Antibody variants against a bacterial HicA-family toxin

The target is the HicA-family toxin of a bacterial toxin-antitoxin system: MKSYISREIIKILKDNGWEETGESRGSHHYFVNPDKPESGKVTVPHPRKDIPIATVKAIFKQAGIQF

The starting Fv, with heavy (HC) and light (LC) chains each numbered sequentially: VH: EVQLVQSGAEVKKPGESLKISCKGSGYTSTVYNIGWVRQMPGKGLEWMGMIRLNNSDTRYSPSFQGQVTISADKSITTAYLQWSSLKASDTAMYYCARRLSFFKKPEGDPWGQGTLVTVSS VL: DIVMTQTPLSSPVTLGQPASISCRSSQSLLFNNLVNLLSWLQQRPGQPPRLLIYKGTNRASGVPDRFSGSGAGTDFTLKISRVEAEDVGVYYCMQTYGAQWTFGGGTKVEIK

All structures and binding effects here are computed, and only experiments could confirm them.

With HC valine 31 changed to tryptophan, predicted association is on par with the starting design, our first reference. Neither version has a reliable binding pose, so contacts cannot explain why extra bulk in CDR-H1 makes so little difference. Valine stays.

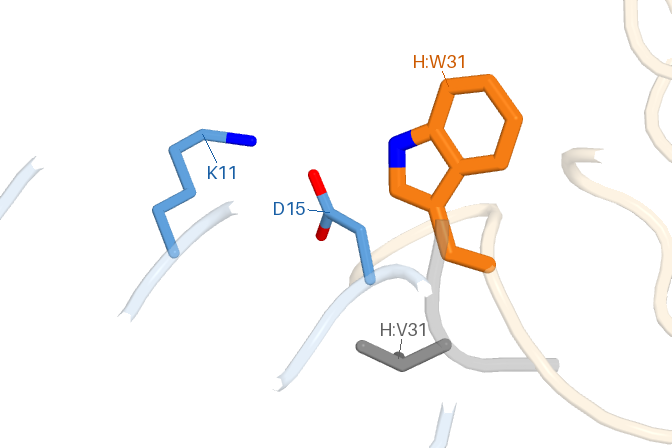
HC valine 31 to tryptophan near target Lys11 and Asp15, with the old binder overlaid on the new pose (old side chain gray, new orange, target residues blue). Here and below, any dashes link polar atoms that lie close in one sampled model; the discussion ignores those that don't recur across predictions.

When LC phenylalanine 31 to tyrosine and LC tyrosine 97 to valine are introduced, predicted binding holds steady. In this variant, Tyr31 in CDR-L1 rests against target Val32, while Val97 in CDR-L3 finds no lasting partner. Neither is kept.

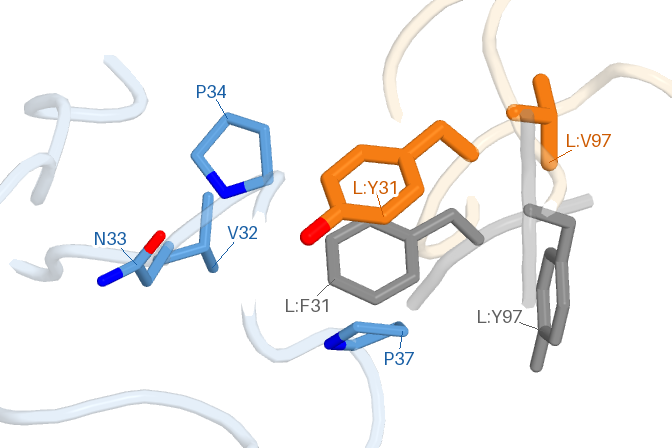
LC phenylalanine 31 to tyrosine and tyrosine 97 to valine, with target Val32, Pro34 and Pro37.

If I had to sum up the prediction for HC valine 31 to glutamate plus HC arginine 99 to methionine, it'd be "worse". The pair adds an acid to CDR-H1 and removes a positive charge from CDR-H3. That may suit the target poorly, but there is no dependable pose to check, and the reference stands.

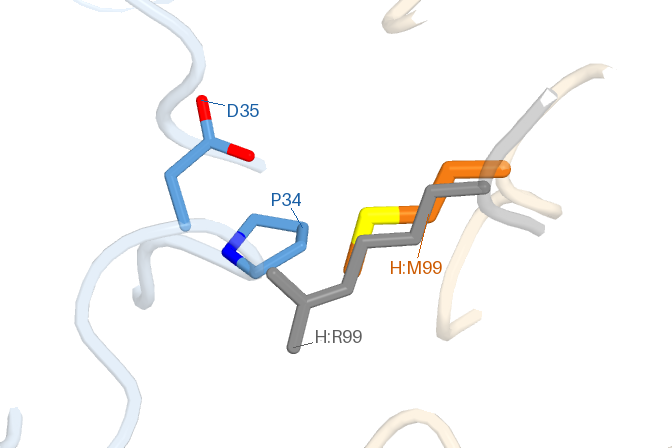
HC arginine 99 to methionine, with target Pro34 and Asp35.

Carrying HC serine 101 to aspartate and HC phenylalanine 102 to aspartate, the binder is expected to attach less firmly. The pose is again uncertain. This variant also makes the HC loops more negative, hinting at a charge mismatch, though losing an aromatic ring from CDR-H3 could matter too. Both are dropped.

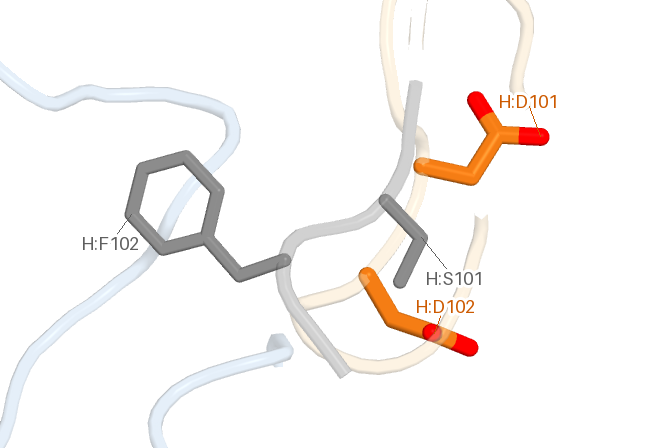
HC serine 101 and phenylalanine 102, each to aspartate, with the old binder overlaid on the new pose.

For the binder carrying LC leucine 34 to phenylalanine and LC tyrosine 97 to methionine, modelled association is level with the reference. CDR-L1 gains a ring and CDR-L3 loses one, but neither can be placed reliably on the target. The reference is unchanged.

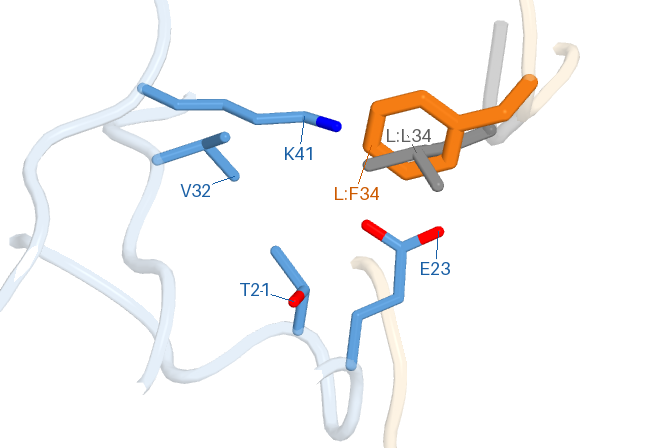
LC leucine 34 to phenylalanine, with target Thr21, Glu23, Val32 and Lys41.

When LC tyrosine 97 to phenylalanine and LC glycine 98 to alanine go in, computed binding stays about the same. Removing a hydroxyl and adding a methyl in CDR-L3 leaves the pose unresolved, and neither carries forward.

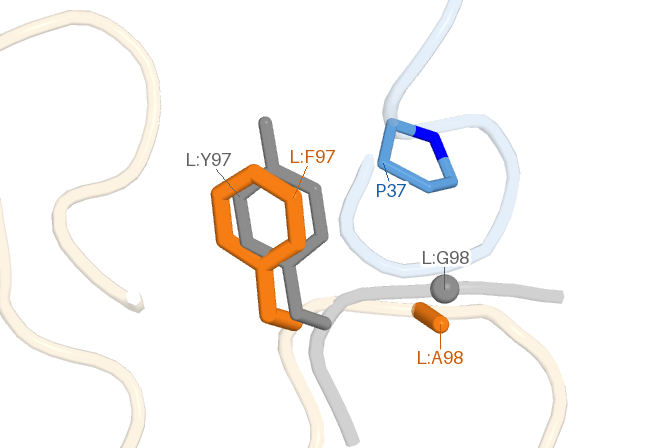
LC tyrosine 97 to phenylalanine and glycine 98 to alanine, with target Pro37.

In short, the prediction for HC valine 31 to arginine with LC phenylalanine 31 to leucine is "far better". The binder now has a defined pose. HC Arg31 forms a salt bridge with target Asp15 and lies against it and Lys14 on a helix, despite the like charge of target Lys11 nearby. LC Leu31 nestles against target Val32, Pro34 and Pro37. Both the charge pairing and the nonpolar fit plausibly help, but their shares cannot be separated. This becomes the reference.

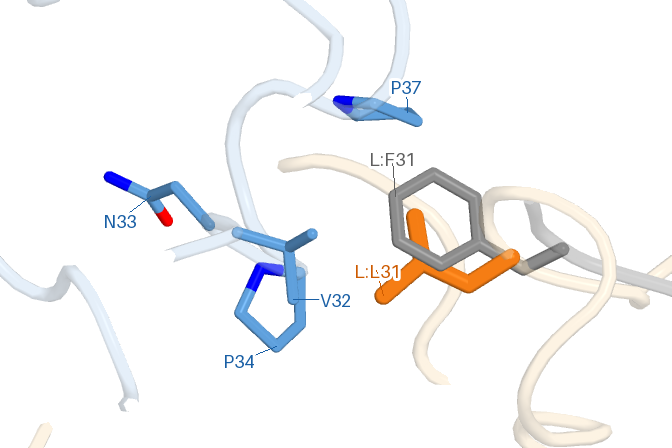
LC phenylalanine 31 to leucine, with target Val32, Pro34 and Pro37.

Carrying HC asparagine 54 to valine and HC serine 101 to arginine, the binder is predicted to attach more firmly. In CDR-H2, Asn54's hydrogen bond to the backbone of target Asp15 gives way to valine packing against that residue. In CDR-H3, Ser101's hydrogen bond to target Glu19 gives way to arginine lying against it. HC Phe103 also gains contact with target Glu20, and HC Arg31 is no longer close to target Lys11. Positive charge beside an acidic loop may help, although neither substitution is tested alone. Both join the reference.

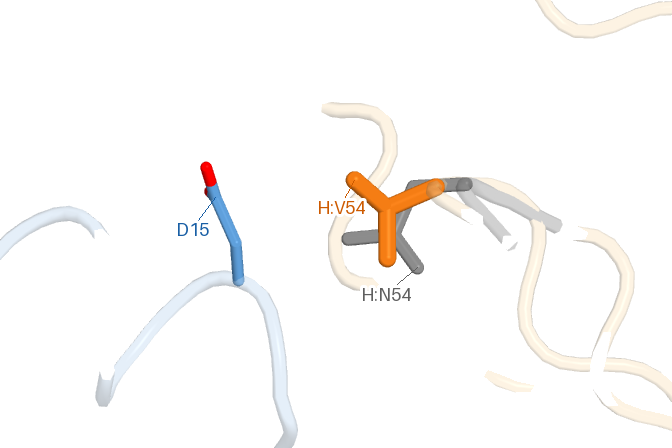
HC asparagine 54 to valine, with target Asp15.

With HC arginine 52 to tyrosine and HC arginine 101 to histidine, predicted association is disfavored relative to the reference. Arg52 in CDR-H2 touches target Asn16 and forms a salt bridge with target Asp35, whereas tyrosine offers Asp35 a hydrogen bond and packing. HC His101 still meets target Glu19 but is probably mostly neutral. Losing positive charge beside these acids is a likely cost, and both arginines stay.

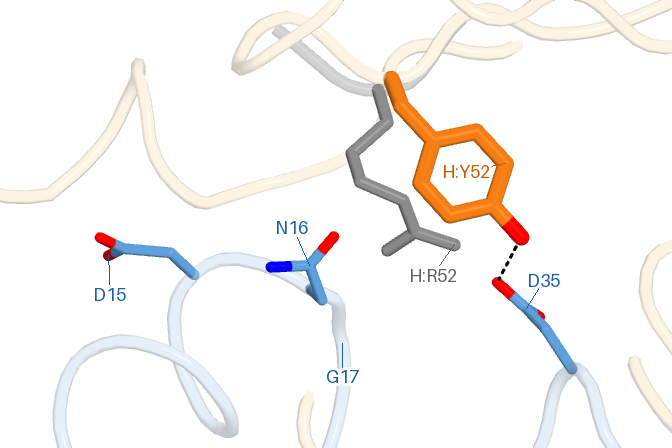
HC arginine 52 to tyrosine, with target Asp15, Asn16 and Asp35.

When HC arginine 31 to tyrosine and LC glycine 98 to tyrosine are introduced, predicted binding declines sharply. In the reference, HC Arg31 pairs with target Asp15, and LC Gly98 makes a backbone-to-backbone hydrogen bond with target Pro34. The variant has no trustworthy pose and is discarded. The missing charge, crowding where the backbones meet, or both could be responsible.

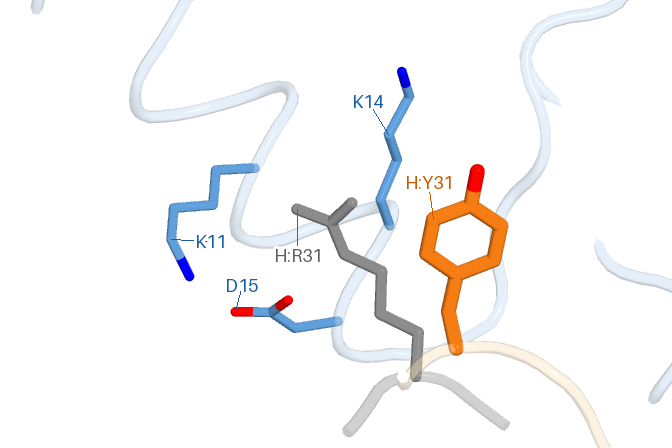
HC arginine 31 to tyrosine, with target Lys11, Lys14 and Asp15.

In a word, the computed effect of HC arginine 101 to lysine with LC threonine 96 to phenylalanine is neutral. Lysine preserves the positive charge and the contact with target Glu19, while LC position 96 only grazes target Pro34 with either side chain. That probably explains the tie, and the reference stands.

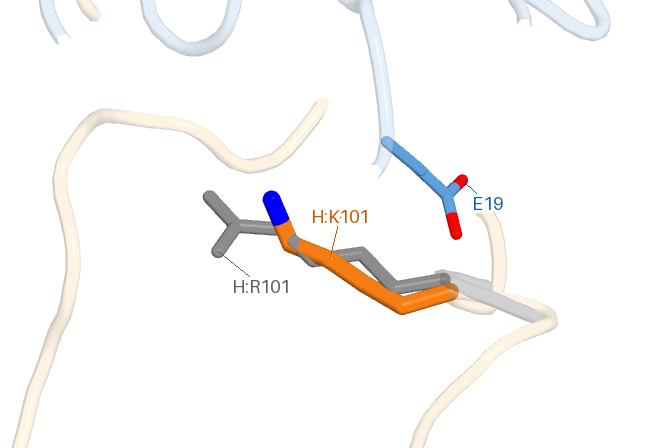
HC arginine 101 to lysine, with target Glu19.

Carrying HC phenylalanine 102 to leucine alone, the binder is expected to hold on more firmly. Leucine keeps this position's backbone hydrogen bond to target Glu19 and adds packing against target Glu19 and Pro34, suggesting that a smaller, branched side chain fits better than the ring.

Other contacts shift too. HC Arg52 trades its salt bridge with target Asp35 for hydrogen bonds to the backbone of target Lys14 and Asp15. HC Arg99 and Arg101 lose packing against target Asp35 and Glu19 respectively, though each is salt-bridged to that partner, and HC Arg31 is near target Lys11 again. This variant becomes the reference.

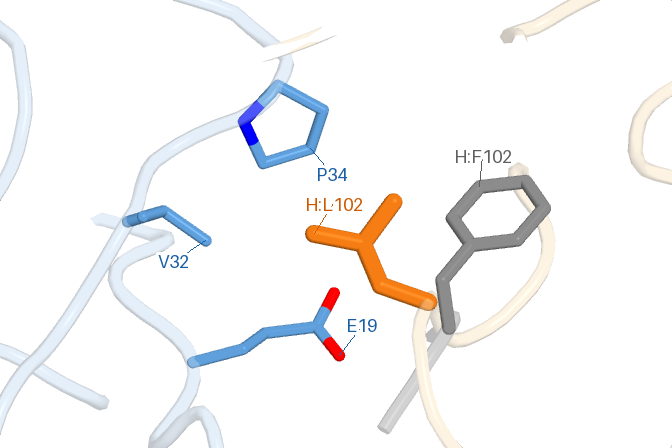
HC phenylalanine 102 to leucine, with target Glu19, Val32 and Pro34.

For the binder carrying HC arginine 99 to tyrosine, modelled association is strongly disfavored. Arginine lies against target Pro34 and forms a salt bridge with target Asp35, and with tyrosine no reliable pose remains. As a lone substitution, this is good evidence that the position matters, probably through its charge, which also fits the earlier methionine variant. Arginine stays.

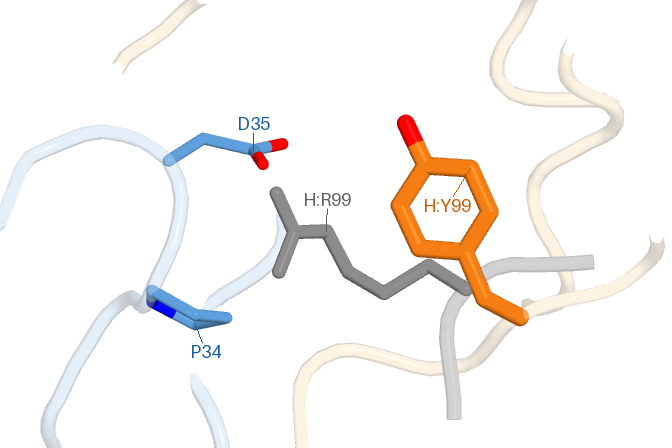
HC arginine 99 to tyrosine, overlaid on the earlier design's pose, with target Pro34 and Asp35.

When LC leucine 31 to alanine and LC glycine 98 to methionine are introduced, computed binding falls steeply. Leucine covers target Pro34 and Pro37, but alanine only brushes Pro37. LC Met98 loses glycine's backbone bond to target Pro34 and makes no stable contact instead. HC Arg52 also leaves target Lys14 and Asp15 for Asp35. Either substitution could be the main cost, and neither is kept.

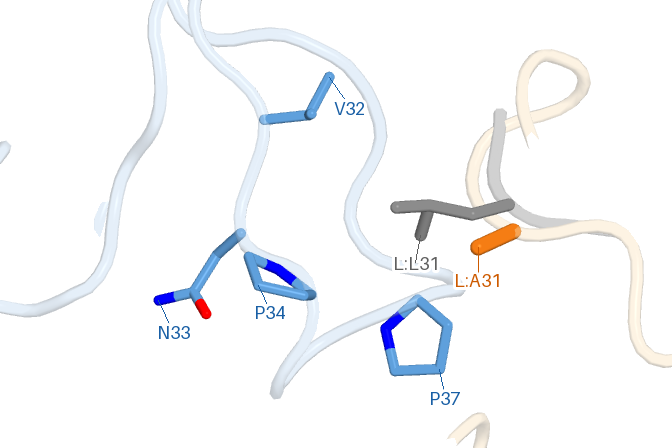
LC leucine 31 to alanine, with target Val32, Pro34 and Pro37.

My one-word summary of the prediction for LC tyrosine 97 to tryptophan is "neutral". Both rings rest on target Pro37, so the larger one seems to add nothing, and tyrosine stays.

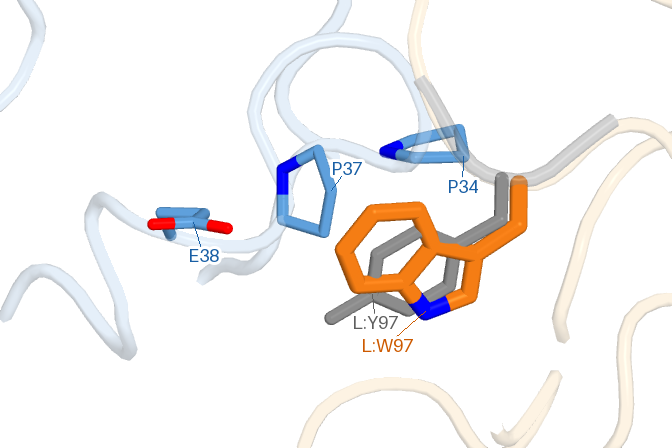
LC tyrosine 97 to tryptophan, with target Pro34, Pro37 and Glu38.

The best design overall carries HC Arg31, Val54, Arg101 and Leu102 plus LC Leu31, and is predicted to bind far better than the start: VH: EVQLVQSGAEVKKPGESLKISCKGSGYTSTRYNIGWVRQMPGKGLEWMGMIRLVNSDTRYSPSFQGQVTISADKSITTAYLQWSSLKASDTAMYYCARRLRLFKKPEGDPWGQGTLVTVSS VL: DIVMTQTPLSSPVTLGQPASISCRSSQSLLLNNLVNLLSWLQQRPGQPPRLLIYKGTNRASGVPDRFSGSGAGTDFTLKISRVEAEDVGVYYCMQTYGAQWTFGGGTKVEIK

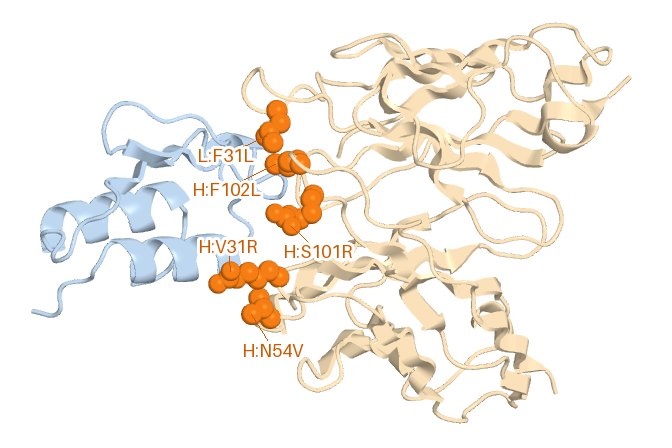
The final complex, with the target pale blue, the binder pale orange and side chains that differ from the start as orange spheres.

The predictions favor positive HC side chains facing the target's acids: Arg31 at Asp15, Arg99 at Asp35, and arginine or apparently lysine at 101 beside Glu19. HC Arg52 and Val54 add contacts around target Asp15. They also favor medium-sized nonpolar side chains around target Pro34, with leucine at HC 102 and LC 31, while LC Gly98 supplies a backbone hydrogen bond and LC 97 accepts tyrosine or tryptophan. The evidence is cleanest for HC Arg99 and Leu102. Judging from paired substitutions, the things to avoid are acids or lost positive charges in the HC loops, a very small side chain at LC 31, and a bulky one at LC 98.